# Minibinder variants against UPF0434 protein H16_A0605

An arginine on a short N-terminal helix stands out at the edge of a largely hydrophobic site on UPF0434 protein H16_A0605. A 93-residue minibinder covers this site, mainly with its third and fourth helices. All structures and binding outcomes described here are computed predictions, not measurements.

Target sequence: MDNRLLEILVCPLCKGKLEYDRAAQELICHADKLAYPIRDGIPVMLADEARQSVPGRAVNPDGPASGN

Starting binder sequence: PPANMNPREIRAFRREFERLARRLKRALGRKRRARRVIAELRRLVRAKVGPPSGDLFLHMLDQIEREDDPDMAAEYLRVLRANMRRYLRRLAQ

Co-folded model of the target and the binder:
Amino acid sequence: MDNRLLEILVCPLCKGKLEYDRAAQELICHADKLAYPIRDGIPVMLADEARQSVPGRAVNPDGPASGN
Amino acid sequence: PPANMNPREIRAFRREFERLARRLKRALGRKRRARRVIAELRRLVRAKVGPPSGDLFLHMLDQIEREDDPDMAAEYLRVLRANMRRYLRRLAQ
């Protein structure tokens, strides 16, 4: 992944900065809670191929621990 | 929003997009010529590709147009072409 390319890629939805996760091979948009995969050295910037980085987690995750 | 290309239209769009992309690659470093090809690419994308993918491709064309280093513009164009190919494959399934 070319570092100059990383500096100029933005989230296709909000145009915000992306965080490069080298271990996961992803570009993370924290604002939209999406992770765009890097496949074969090519960032896949299609929103429908992005992983949701915050799945539907319960509002009270372990307080009254009854629904998990 | 323009969405429903049938398989014949997808192949025609892919051919025209790739034709224009090759012309753009040859025009990188020649600002007037590159701008003209980018305008054709913008019209093609606006006519056939709806949001959010259309907005992605238009943004990438804007970045290519603003980039003064032709090697970086070519890298952007490579990423655009790979993403367009992937988009069109998903439409065709």

That arginine is target Arg4, which shares its helix with Leu5 and Ile8. The site continues through two target loop segments, Leu9 to Leu13 and Ile42 to Leu46, and ends at the acidic Asp48 and Glu49. Each variant carries one swap and is compared with the baseline, the best design up to that point.

## Helix 4 and outlying helix 2

The first variant changes binder Val79 to Leu, at a helix 4 position resting against target Leu5 and Pro43. The prediction is essentially unchanged, so the starting design remains the baseline. Leucine keeps target Pro43 and trades Leu5 for Leu9, apparently an even exchange of hydrophobic contacts.

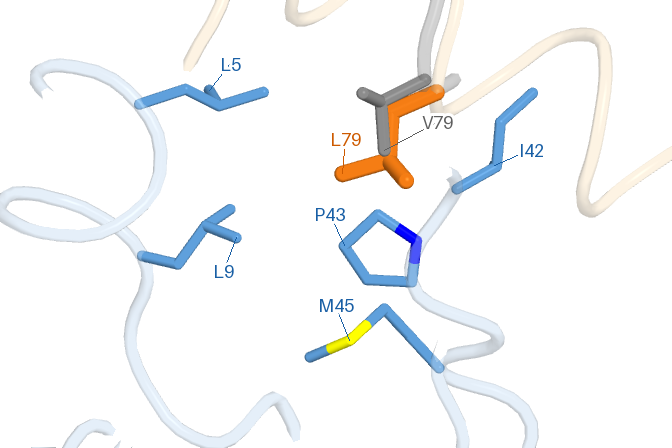
Binder Val79 (gray) to Leu (orange), with target Leu5, Leu9, Ile42, Pro43 and Met45 in blue. These views use one predicted model apiece and draw its polar contacts as dashes; only those that persist from model to model count as bonds in the text.

Binder Arg46 to Glu reverses a charge on helix 2, where the arginine has no lasting contact with the target. The calculation has no preference, and arginine stays. Glutamate also makes no steady contact, which probably explains the indifference.

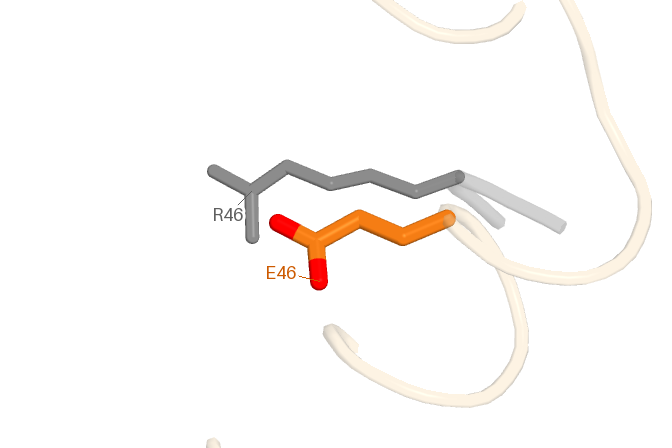
Binder Arg46 to Glu, with no target residue near enough to draw.

On helix 4, binder Met72 to Tyr replaces a side chain lying against target Arg4. This variant comes out far ahead in the prediction and becomes the baseline. Tyrosine also lies against Arg4, but its surroundings change: binder His59 gains a hydrogen bond to the backbone of target Ile8, and binder Met60 meets target Ile8 and Leu9. Binder Leu56 loses target Pro12, and binder Asp69 loses its salt bridge to Arg4. A side chain with a polar tip may suit this charged edge better than methionine and help helix 3 settle.

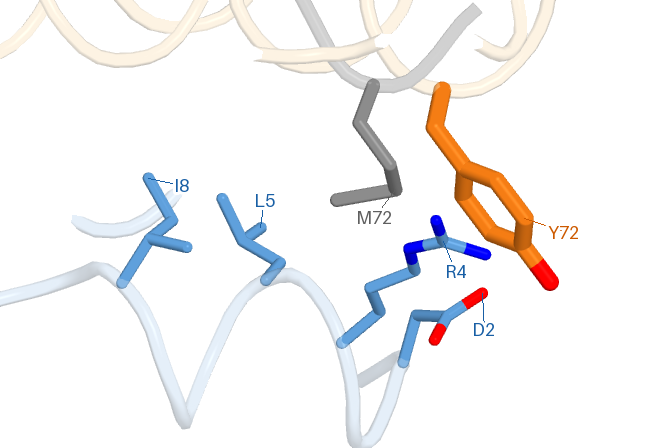
Binder Met72 to Tyr, with target Asp2, Arg4, Leu5 and Ile8.

Binder Glu75 to Ile removes a helix 4 charge that only grazes target Leu5. The variant comes out level and is set aside. Isoleucine merely brushes target Asp2 and Leu5, and binder Ala82 loses contact with target Ile42. The position seems too peripheral for a hydrophobic group to add much.

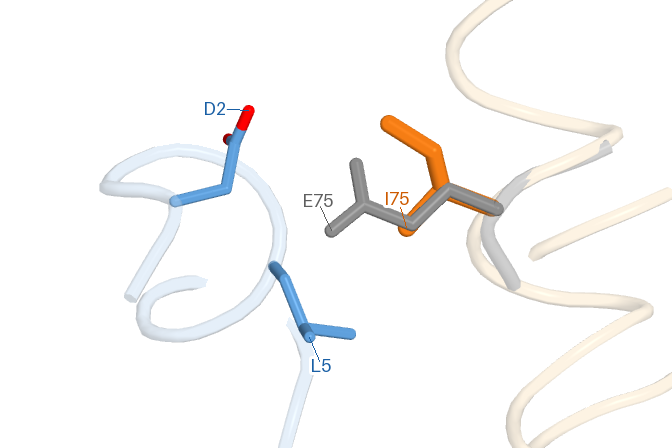
Binder Glu75 to Ile, beside target Asp2 and Leu5.

Farther along helix 4, binder Tyr87 to Met replaces a ring that leans on target Leu46. Neither version is clearly favored by the calculation, so tyrosine is retained. Methionine reaches the same leucine, suggesting that this contact does not need an aromatic ring.

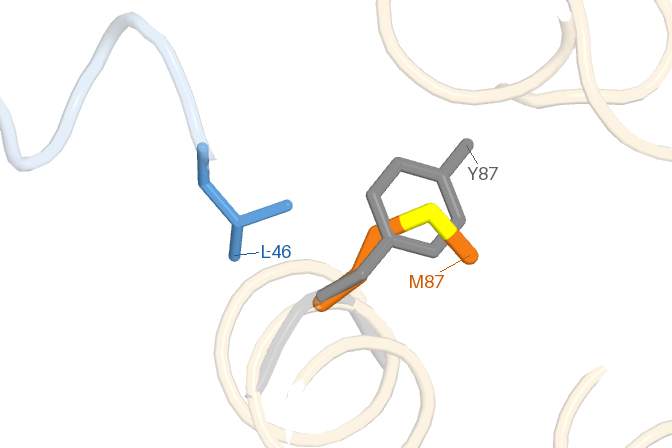
Binder Tyr87 to Met, next to target Leu46.

## The connecting loop and the flank of helix 4

Binder Glu67 to Asp shortens a residue in the loop between helices 3 and 4 that forms a salt bridge with target Arg4 in the baseline. The swap is strongly disfavored by the calculation and is dropped. Aspartate holds no steady contact, and binder His59 and Met60 lose their recently gained interactions with target Ile8 and Leu9. New packing of binder Leu56 on target Pro12 and binder Tyr76 on target Leu9 does not compensate. Since the charge is the same, the likely cause is reach: aspartate is one methylene shorter.

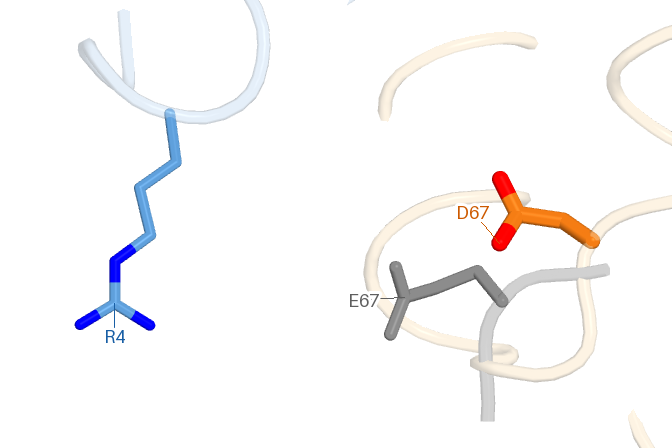
Binder Glu67 to Asp, with target Arg4.

Binder Arg78 to Met alters a helix 4 residue that just skims target Ile42. The prediction hardly moves, and the baseline stands. Methionine sits more fully against Ile42, and binder Glu75 now meets target Leu5, but this extra packing brings no evident benefit.

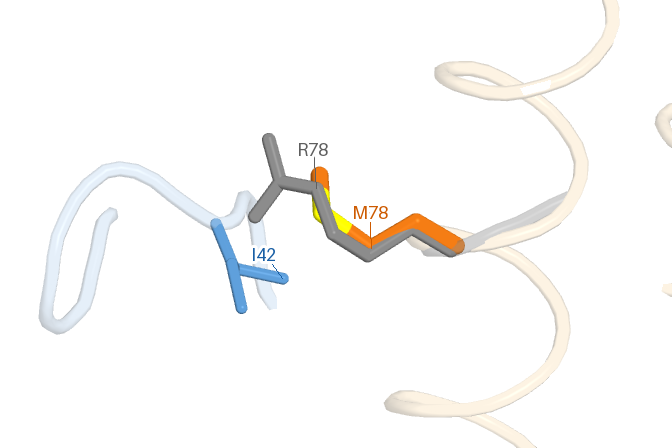
Binder Arg78 to Met, beside target Ile42.

## The target's loops and acidic edge

In helix 3, binder Leu56 to Trp enlarges a side chain that contacts target Met45. The variant comes out ahead in the prediction and is the new baseline, with Tyr72 carried along. Tryptophan spans target Val10, Pro12 and Met45 and hydrogen-bonds to the Val10 backbone. Its broad ring plausibly helps by bridging both loops while offering an NH to an exposed carbonyl.

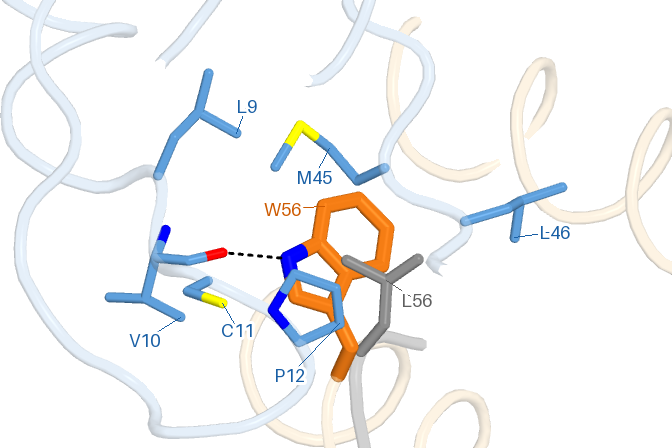
Binder Leu56 to Trp, among target Leu9, Val10, Cys11, Pro12, Met45 and Leu46.

Binder Arg90 to Gly removes a side chain near the end of helix 4 that lies against target Asp48 and Glu49 and forms salt bridges with both. The result is roughly a tie, and arginine is kept. Glycine retains none of these contacts, so the bridges probably contribute little, as is common for charge pairs exposed to water.

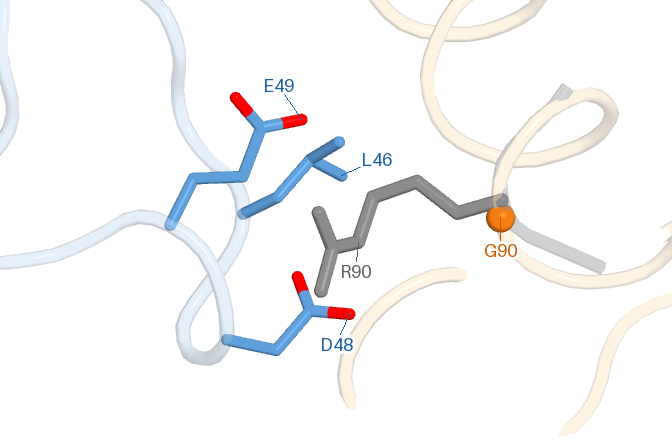
Binder Arg90 to Gly, with target Leu46, Asp48 and Glu49.

Binder Asn83 to Phe replaces a helix 4 amide that hydrogen-bonds to the backbone of target Pro43 and Met45 and also packs against Met45. This variant falls far behind in the prediction and is discarded. Phenylalanine touches target Met45 and Leu46 but makes neither hydrogen bond. Binder Ala82 also loses its packing on target Ile42, as does binder Arg90 on target Glu49. The ring likely covers polar backbone groups without giving them a partner.

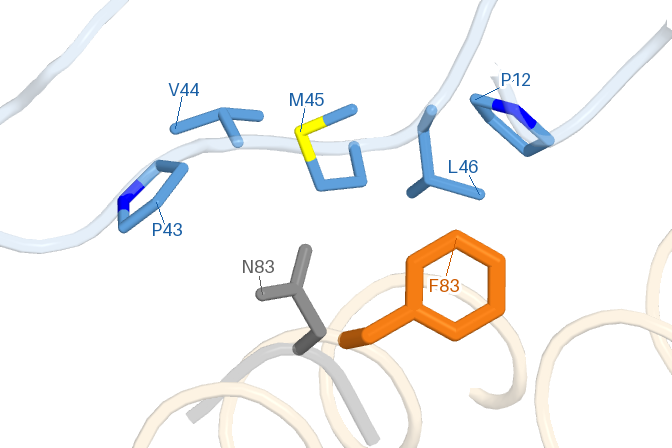
Binder Asn83 to Phe, with target Pro12 and Pro43 through Leu46.

## Across the face of helices 3 and 4

Binder Tyr76 to Asp puts a charge on helix 4 where a ring covers target Leu5 and Ile8. The calculation rates the two about equally, and tyrosine remains. Aspartate keeps Ile8 and forms a salt bridge with target Arg4, which also gains a bridge to binder Glu75 and a backbone hydrogen bond with binder Tyr72. However, Glu75 now sits near the like-charged target Asp2, and binder Met60 leaves Ile8. The polar gains may offset these costs.

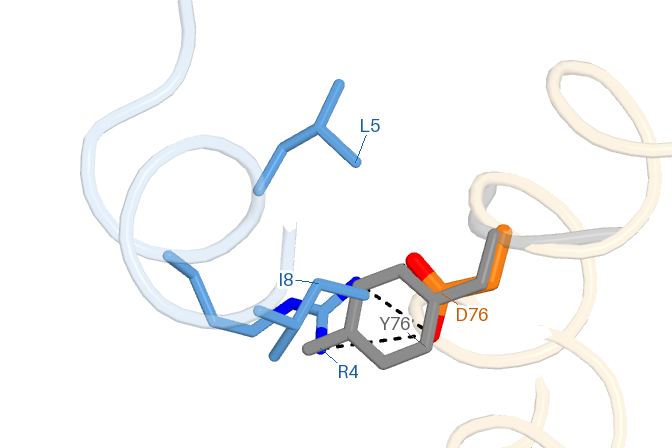
Binder Tyr76 to Asp, with target Arg4, Leu5 and Ile8.

Binder Trp56 to Glu exchanges the ring that spans target Val10, Pro12 and Met45, and bonds to the Val10 backbone, for an acid. It is heavily disfavored by the calculation, so tryptophan stays. The binder shifts, with glutamate against target Pro12 and Leu46 and hydrogen-bonded to the backbone of target Ala47. Binder Phe57, Met60 and Tyr76 find new hydrophobic contacts, but binder Pro52 loses target Leu13, and binder His59 and Met60 release target Ile8. A carboxylate appears poorly suited to the nonpolar surface between the loops.

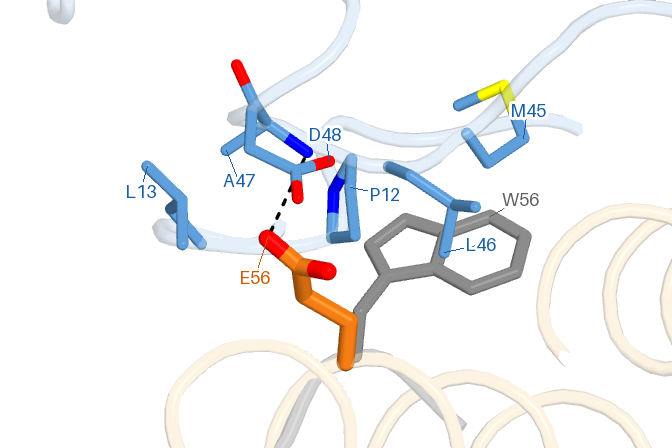
Binder Trp56 to Glu, with the old binder laid onto the new pose, near target Pro12, Leu13 and Met45 through Asp48.

## Along helix 4

Binder Arg86 to Lys keeps the charge of a residue that rests on target Val44, pairs with target Glu49 and lies near the like-charged target Arg39. The variant finishes even with the baseline and is not adopted. Lysine loses only the salt bridge, again suggesting that pairing at the acidic edge matters little.

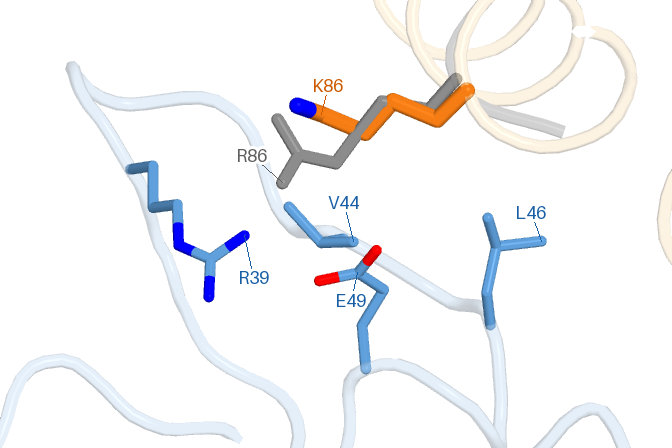
Binder Arg86 to Lys, with target Arg39, Val44, Leu46 and Glu49.

Binder Tyr72 to Gln removes the ring lying along target Arg4. The prediction shows no clear difference, and tyrosine continues in the baseline. Glutamine still packs against Arg4 and adds a hydrogen bond to target Asp2. The earlier gain over methionine may therefore reflect a polar end group, which tyrosine and glutamine share, more than aromaticity.

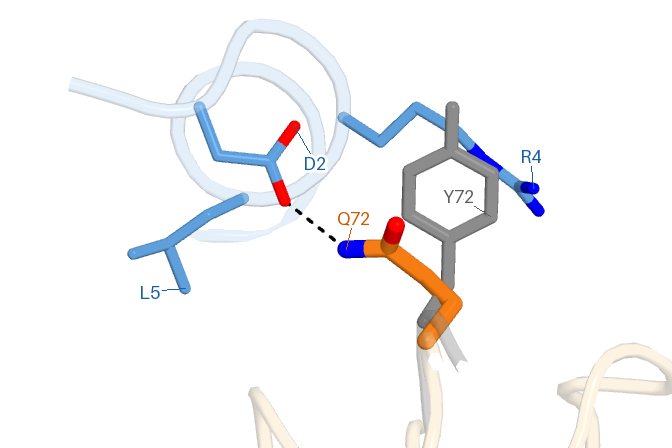
Binder Tyr72 to Gln, with target Asp2, Arg4 and Leu5.

Binder Val79 to Tyr brings a much larger residue to the position touching target Leu5 and Pro43. It comes out neither ahead nor behind, leaving valine in place. The ring adds target Leu9 and Ile42, while binder Tyr72 gains contacts with target Asp2 and Leu5. The contacts do not explain why this wider coverage yields no advantage.

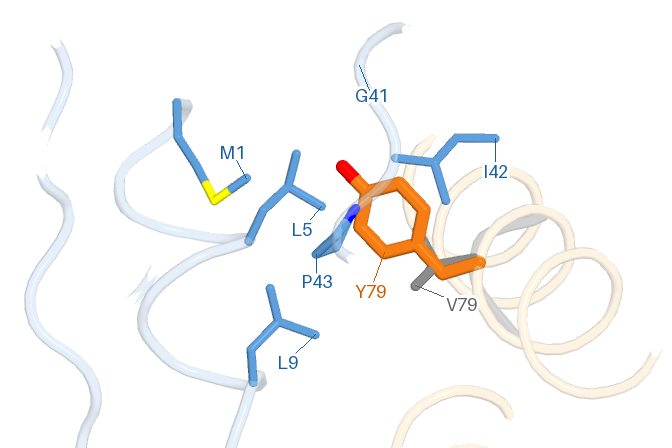
Binder Val79 to Tyr, among target Met1, Leu5, Leu9, Gly41, Ile42 and Pro43.

Binder Ala82 to Trp adds bulk where a methyl group meets target Ile42. The calculation is indifferent, and alanine is retained. Tryptophan covers target Ile42 and Val44, while binder Arg86 moves its packing from Val44 to target Leu46 and Glu49. The swap may mostly redistribute contact between neighbors.

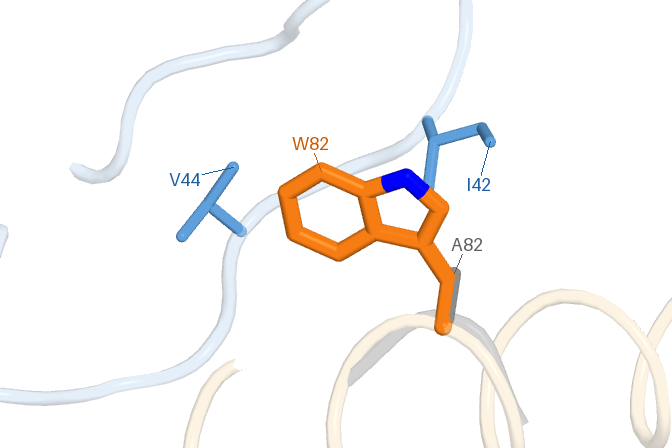
Binder Ala82 to Trp, with target Ile42 and Val44.

## The whole interface

The best design carries two swaps, binder Met72 to Tyr and Leu56 to Trp. It comes out far ahead of the start in the prediction, and its interface is modelled with confidence.

Final binder sequence: PPANMNPREIRAFRREFERLARRLKRALGRKRRARRVIAELRRLVRAKVGPPSGDWFLHMLDQIEREDDPDYAAEYLRVLRANMRRYLRRLAQ

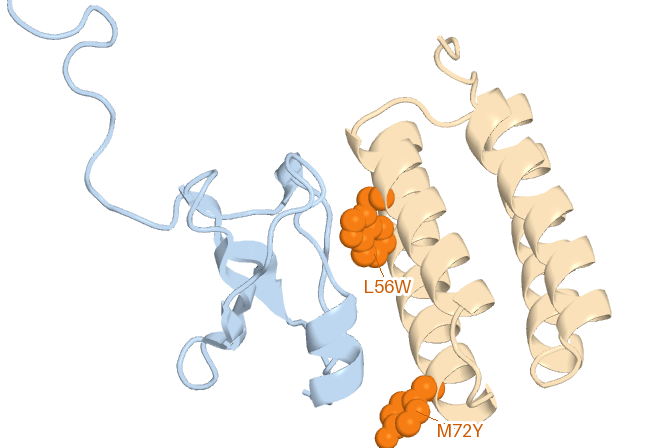
The final complex, with the target in pale blue, the binder in pale orange and the side chains that differ from the start as orange spheres.

The predictions favor a binder that covers the target's hydrophobic loops while hydrogen-bonding to their backbone. Binder position 56 does best with tryptophan, bridging target Val10, Pro12 and Met45, and position 83 with a small amide that pairs with the backbone of target Pro43 and Met45. Around target Arg4, they favor an acid with glutamate's reach at binder position 67 and a polar-tipped residue, tyrosine or glutamine, at 72.

Binder positions 75, 76, 78, 79, 82 and 87 tolerate the swaps tried, with no predicted reward for extra packing, and the salt bridges at either 86 or 90 can be spared. The changes to avoid, according to the calculation, are a shorter acid at 67, an acid at 56 and a nonpolar ring in place of the amide at 83.